# A helical minibinder against a BON domain-containing protein

The surface covered by this binder comprised one face of a helix, a neighbouring strand and adjoining loops, with charged, polar and hydrophobic side chains close together. It belonged to a BON domain-containing protein from Legionellales. All structures here were computed, and every verdict on binding came from prediction rather than measurement.

Target sequence: MKYIILICSIGLFLSSCQRLNSPDFFNLTPGDNVITQRVQTAFAQTPRLEKAPIDVSVEHGIVSLSGFVKTIRQSDTAESVATQVEGVKQVENNLIVRK

Starting design, a 93-residue minibinder: SNYNYYNNYQALKQIKLQIKTSKKNAKQLIKRHPKSKEKIKKIKKMIEELDEIEKEEAQQQQQQSQQQQQQIYHLLHERLDKLRELLYKLDDQ

Computed backbone of the complex, before any changes:
Amino acid sequence: MKYIILICSIGLFLSSCQRLNSPDFFNLTPGDNVITQRVQTAFAQTPRLEKAPIDVSVEHGIVSLSGFVKTIRQSDTAESVATQVEGVKQVENNLIVRK
Amino acid sequence: SNYNYYNNYQALKQIKLQIKTSKKNAKQLIKRHPKSKEKIKKIKKMIEELDEIEKEEAQQQQQQSQQQQQQIYHLLHERLDKLRELLYKLDDQ
């Protein structure tokens, strides 16, 4: 009893709340950060998108693509690849095609 | 079930976004290749066809069945694929 109260008084900000108050470890759905990493990995494994400076932003499963590609086919390829990634609900293609 | 209805609605929403992007790219390509008059004419015609399908879809939105949503999606997807092939050819010039 004494040691639990003392830990809560001093360690509440650092250790006890972190171990007990993180319900997110029960959530098995991928978060936006995981979706971002999966999209970036899929782009890195896509030869048509090699060296394209594409910025990926994910919010609530909505992927926004920005940056530059050299061809319209690259733009469409990036959108198609992102759409197929697990957890992606929608893709907003804001890529700029610049030769 | 409601799950299948939601998926068809999301597919229609996504294809409309893809059409918007392709129209933007078409406008830029036409400016860059003003002498490609035959391809420009075909591109403009295909954009008009997409616009007509989307206009008819907007008039029916209140009472679309899942079958109607799938038919509209497939028609839009087919027309968009043909437009994209023309855009890719022009972009490659």
């Amino acid at each position: 009893m004494k040691y639990i109260i003392l830990i809560c008084s001093i360690g509440l900000f650092l250790s006890s709340c972190q171990r007990l108050n993180s319900p997110d470890f029960f959530n098995l759905t991928p978060g936006d950060n995981v979706i971002t990493q999966r999209v970036q990995t899929a782009f890195a494994q896509t030869p048509r998108l090699e060296k394209a400076p594409i910025d990926v932003s994910v919010e609530h499963g909505i992927v926004s693509l920005s940056g530059f590609v050299k061809t319209i086919r690259q733009s469409d390829t990036a959108e198609s690849v992102a759409t197929q990634v697990e957890g992606v609900k929608q893709v907003e293609n804001n890529l700029i095609v610049r030769k | 079930s409601n799950y299948n209805y939601y998926n068809n609605y999301q597919a229609l929403k996504q294809i409309k976004l893809q059409i918007k992007t392709s129209k933007k790219n078409a406008k830029q390509l036409i400016k860059r290749h003003p002498k490609s008059k035959e391809k420009i004419k075909k591109i403009k015609k295909m954009i008009e066809e997409l616009d007509e399908i989307e206009k008819e879809e907007a008039q029916q939105q209140q009472q679309q069945s899942q079958q109607q949503q799938q038919q509209i999606y497939h028609l839009l997807h087919e027309r968009l694929d043909k437009l994209r092939e023309l855009l890719y050819k022009l972009d490659d010039q």

On the binder's first helix, Gln14 hydrogen-bonded to target Glu79 and the Val91 backbone. Binder Leu17, Gln18 and Thr21 rested against target Gln90, Glu79 and Asn93, respectively, while Asn25 and Leu29 met target Ile72. On the third helix, Arg84 and Tyr88 engaged target Asp76, and Asp91 reached target Ile72 and Lys99.

Each design carried mutations in the binder and was compared with the incumbent, the best design up to that point.

## Design 1: L29Y

The L29Y variant was predicted to bind far worse than the starting design, which remained the incumbent. Leu29, on the first helix, had packed against target Ile72, but with tyrosine no reliable binding arrangement emerged. A rigid ring with a polar tip may have fitted this aliphatic contact poorly.

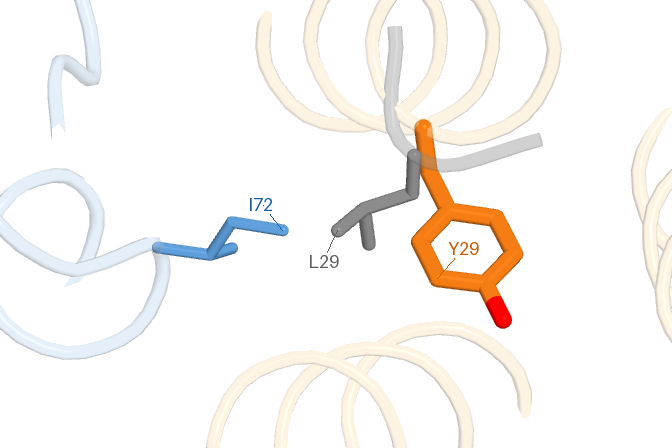
L29Y beside target Ile72, with the old side chain gray, the new one orange and target residues blue. The close-ups each come from a single predicted structure, whose polar contacts are dashed; only those that persist from model to model count as bonds in the text.

## Design 2: K24R

With K24R, the binder was expected to bind more tightly. Lys24, on the first helix, had made no persistent contact, whereas arginine hydrogen-bonded to the backbone of target Asn93 and Leu95. The charge was unchanged, so the gain probably came from the guanidinium group, whose spread of donors can bridge backbone carbonyls. This design became the incumbent.

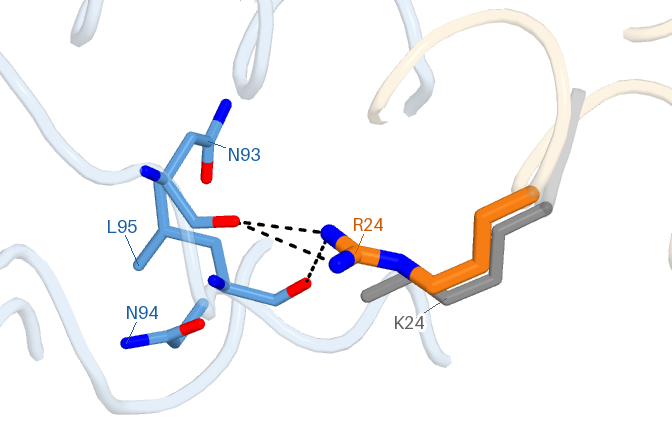
K24R with target Asn93, Asn94 and Leu95.

## Design 3: Q28N/D91E

The binder with Q28N/D91E was predicted to outbind the incumbent, and both mutations were kept. Position 28 made no lasting contact in either form. The longer Glu91 retained Asp91's packing and backbone hydrogen bond with target Ile72, gave up target Lys99 and added packing against Thr71.

The binder shifted, forming salt bridges from its Arg84 to target Glu79 and from its Asp92 to target Arg73, while Gln14 lost its bond to Glu79. The new charge pairs plausibly helped, although neither mutation was tested alone.

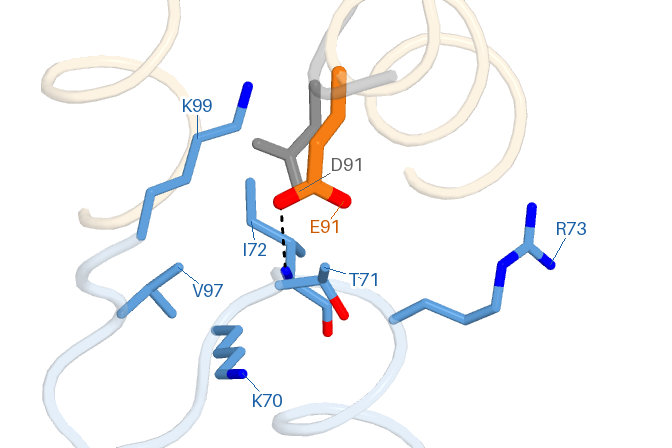
D91E with target Thr71, Ile72, Arg73 and Lys99.

## Design 4: E78S

The E78S variant performed on par with the incumbent in the prediction and was not adopted. Neither glutamate nor serine at this third-helix position engaged the target, which probably explained why the lost charge mattered little.

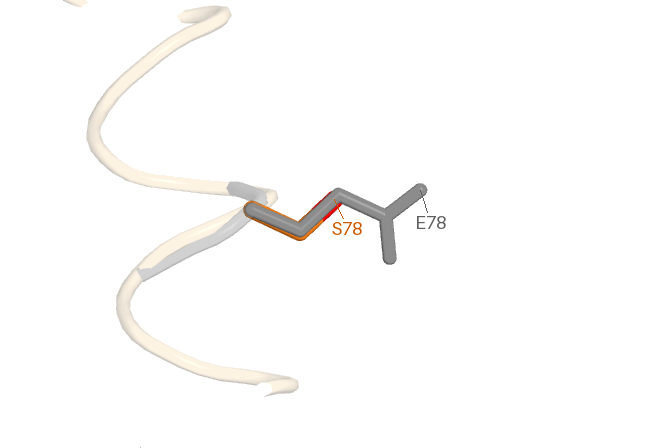
E78S, with no target residue near enough to show.

## Design 5: L17I/D92S

Predicted binding for L17I/D92S was far worse than the incumbent's. Ile17 still lay against target Gln90, as leucine had, but Ser92 lost the salt bridge to target Arg73, and the binder moved. Removing the charge pair was a likely cost, though the β-branched isoleucine could also have disturbed the first helix.

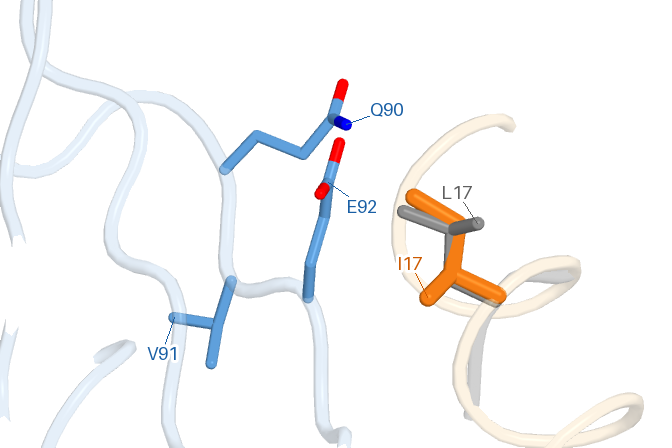
L17I with target Gln90, Val91 and Glu92.

## Design 6: Q14T/T21H

With Q14T/T21H, the binder was expected to bind far less tightly. Gln14 had packed against target Thr83 and Val91 and hydrogen-bonded to the Val91 backbone; the shorter threonine only grazed Thr83. Thr21 had simply rested on target Asn93, whereas histidine also contacted Glu79 and Glu92 and bonded to Glu79 and the Asn93 backbone.

Meanwhile, binder Arg24 lost its bond to target Leu95, and Arg84 its salt bridge to Glu79. The new contacts apparently could not repay those lost, and the pair was discarded.

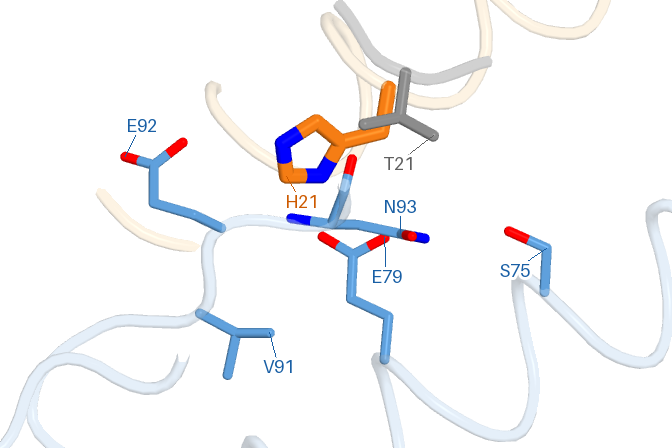
T21H with target Glu79, Glu92 and Asn93.

## Design 7: N7K/Q68E

The binder with N7K/Q68E was predicted to outbind the incumbent and replaced it. Neither position 7, on the first helix, nor position 68, on the third, held a target contact before or after. The contacts therefore did not explain the gain, though helix stability or longer-range electrostatics might have contributed.

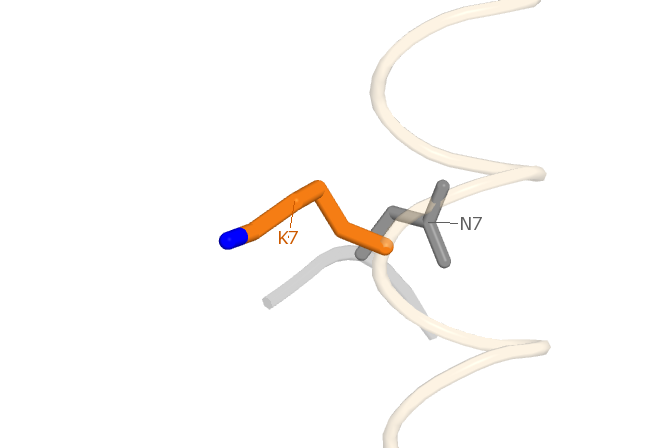
N7K, with no target residue near enough to show.

## Design 8: Q18S/I53L

In the model, Q18S/I53L performed worse than the incumbent and was dropped. Gln18 had packed against target Glu79, and serine instead hydrogen-bonded to it. Position 53, on the second helix, stayed out of the interface. These contacts did not settle the cause, which could have been lost packing or a change within the binder.

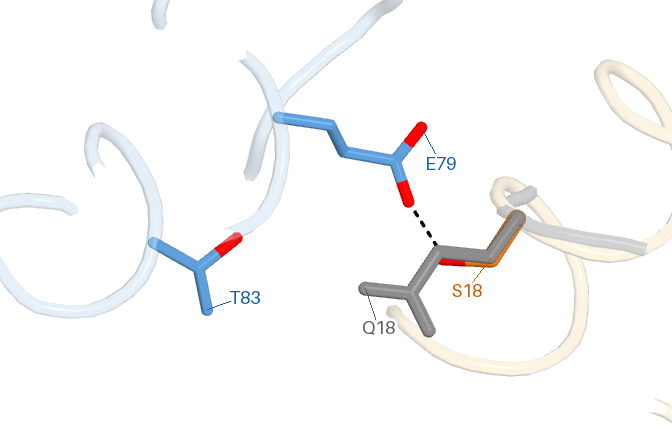
Q18S with target Glu79 and Thr83.

## Design 9: L90K

The L90K variant was predicted to bind far worse, and no dependable complex emerged. Binder Leu90 had no persistent target contact, so no lost interaction accounted for this. It may have supported the third helix next to Glu91, a hydrophobic role that charged lysine would fill poorly.

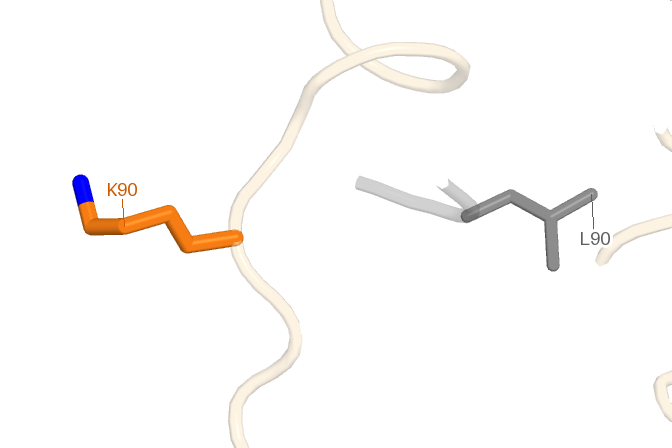
L90K overlaid on the incumbent's pose, with no target residue near enough to show.

## Design 10: Q18M/L29F

With Q18M/L29F, the binder was expected to bind less tightly. Met18 kept glutamine's packing against target Glu79 and added Thr83, Phe29 met target Ile72 as leucine had, and binder Thr21 gained a hydrogen bond to Glu79. The contacts thus offered no clear explanation. Together with L29Y, the result suggested that position 29 disfavored aromatic rings, although methionine may have shared the responsibility.

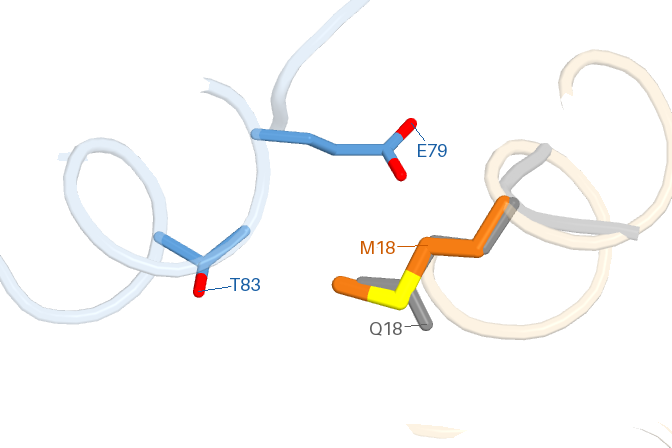
Q18M with target Glu79 and Thr83.

## Design 11: L17D/E91K

The binder with L17D/E91K was predicted to underperform the incumbent by a wide margin, and it could not be placed reliably on the target. Aspartate put a charge where Leu17 had packed against target Gln90. Lysine reversed the charge where Glu91 had met target Thr71 and Ile72, near the positive Arg73. Either mutation could have been damaging.

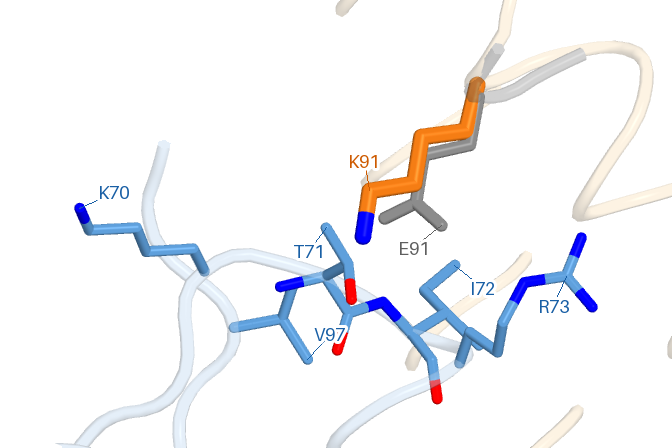
E91K overlaid on the incumbent's pose, with target Thr71, Ile72 and Arg73.

## Design 12: E91L

By prediction, E91L performed far worse than the incumbent. Leucine kept neither the packing against target Thr71 and Ile72 nor the hydrogen bond to the Ile72 backbone. The binder shifted, and its Asp92 lost target Arg73. The site lay at the start of a target helix, where exposed backbone NH groups often favor a carboxylate, which may explain why a hydrophobic residue was no substitute.

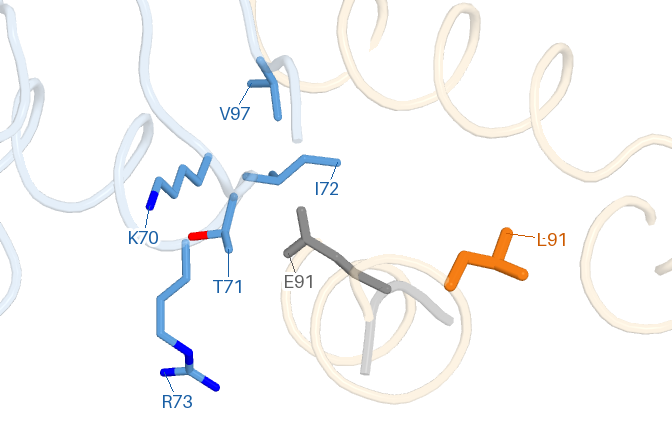
E91L with target Thr71, Ile72 and Arg73.

## Design 13: K13R/I47V

Predicted binding for K13R/I47V was equivalent to the incumbent's, and neither mutation was kept. Arg13 lay against target Gln90 just as lysine had, and position 47, on the second helix, made no lasting contact either way. Unlike at position 24, arginine found no new partner here.

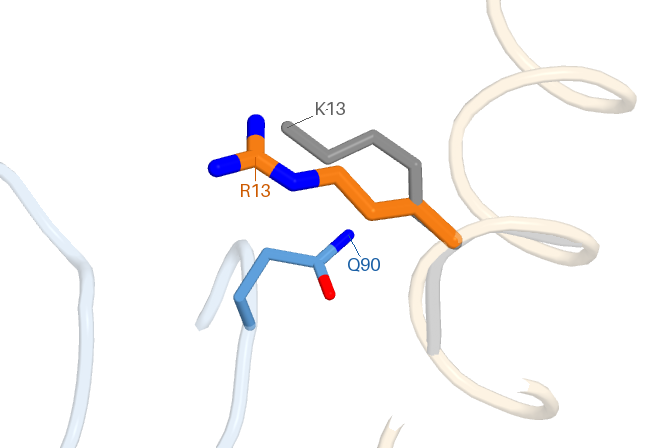
K13R with target Gln90.

## Design 14: S22N/R32D

With S22N/R32D, the binder was expected to bind about as tightly, so the incumbent stayed. Ser22 had only brushed target Asp76, whereas asparagine hydrogen-bonded to it. Asp32 gave up arginine's faint contact with target Val97 and Lys99. Target Glu79 regained its bond to binder Gln14 but lost its salt bridge to Arg84, so gains and losses may have cancelled.

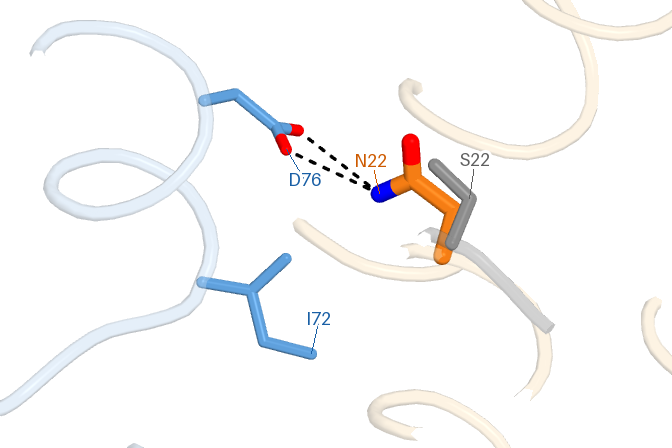
S22N with target Ile72 and Asp76.

## Design 15: R24L/N25P

The binder with R24L/N25P was predicted to fall far short of the incumbent. Leucine could not reproduce Arg24's hydrogen bonds to the backbone of target Asn93 and Leu95. Pro25 kept asparagine's packing against target Ile72 and added Val97, while the binder shifted and its Glu91 bonded to the target Arg73 backbone. The lost arginine bonds and proline's tendency to disrupt helices were both plausible causes.

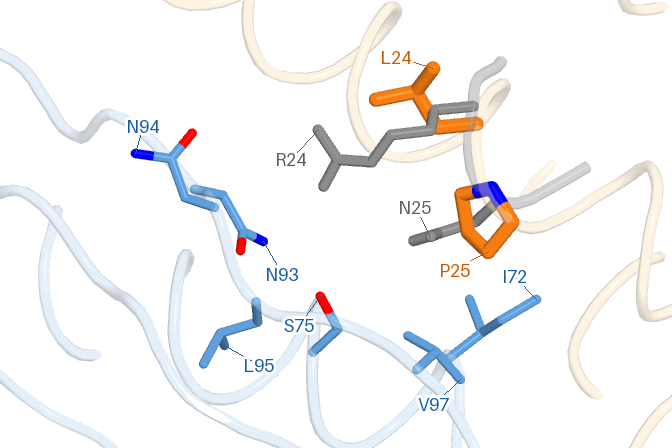
R24L/N25P with target Ile72, Asn93, Leu95 and Val97.

## Design 16: Q18S/Q66A

In the model, Q18S/Q66A performed better than the incumbent, and both mutations were carried forward. Ser18 again replaced packing against target Glu79 with a hydrogen bond, while position 66, on the third helix, stayed clear of the target.

Q18S/I53L had formed the same bond on the same incumbent yet fared worse, so that bond could not explain both outcomes. The difference pointed to the partner mutations: alanine may have stabilized its helix, or Leu53 may have been harmful.

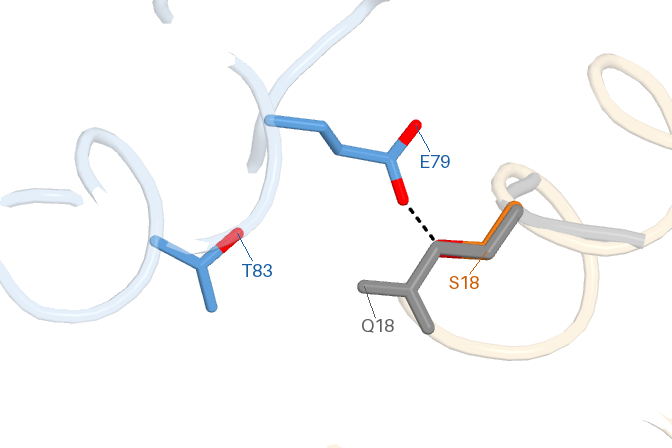
Q18S with target Glu79 and Thr83.

## Design 17: E91L

The E91L variant, now built on the updated incumbent, was predicted to bind worse and was not kept. Leucine again lost glutamate's contacts with target Thr71 and Ile72, and the salt bridge from binder Asp92 to target Arg73 again disappeared. The penalty was milder than before, but the repetition suggested that Glu91 helped position its neighbour.

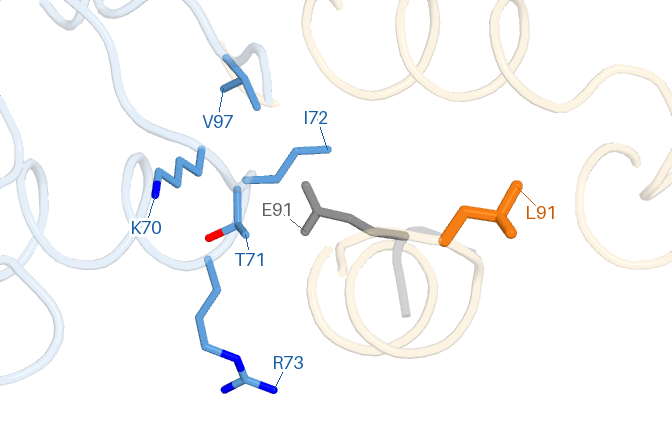
E91L with target Thr71, Ile72 and Arg73.

## The final design

The best design overall was design 16, carrying N7K/Q18S/K24R/Q28N/Q66A/Q68E/D91E. It was predicted to bind far better than the starting design, with a confidently modelled interface.

Final sequence: SNYNYYKNYQALKQIKLSIKTSKRNAKNLIKRHPKSKEKIKKIKKMIEELDEIEKEEAQQQQQQSAQEQQQIYHLLHERLDKLRELLYKLEDQ

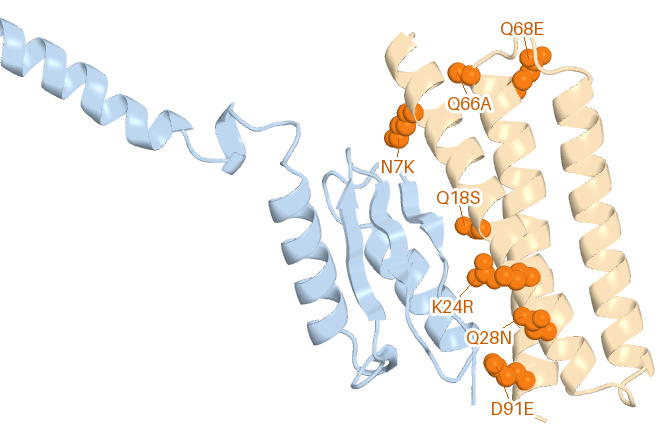
The final complex, with the target pale blue, the binder pale orange and side chains that differ from the start as orange spheres.

## What this target wanted from a binder

Along the target's strand and following loop, the predictions favored long polar side chains able to reach the backbone: binder Arg24 for Asn93 and Leu95 and, on less direct evidence, Gln14 for Val91. Binder Lys13 and Leu17 met target Gln90, and Thr21 rested on Asn93.

On the target's helix, they favored complementary charges around a hydrophobic contact. Binder Asn25, Leu29, Leu87 and Tyr88 surrounded target Ile72, with Glu91 bonding to its backbone and Asp92 pairing with target Arg73. Binder Arg84 paired with target Asp76 and Glu79, supported by hydrogen bonds from Tyr88 and Ser18, respectively.

The predictions argued most clearly against tyrosine at binder position 29, lysine at 90 and leucine at 91. Paired mutations also cautioned against shortening Gln14, charging position 17, placing proline at 25 or removing the acid at 92. Extra contacts alone did not ensure better predicted binding, and the favored designs kept both the backbone hydrogen bonds and the charge pairs.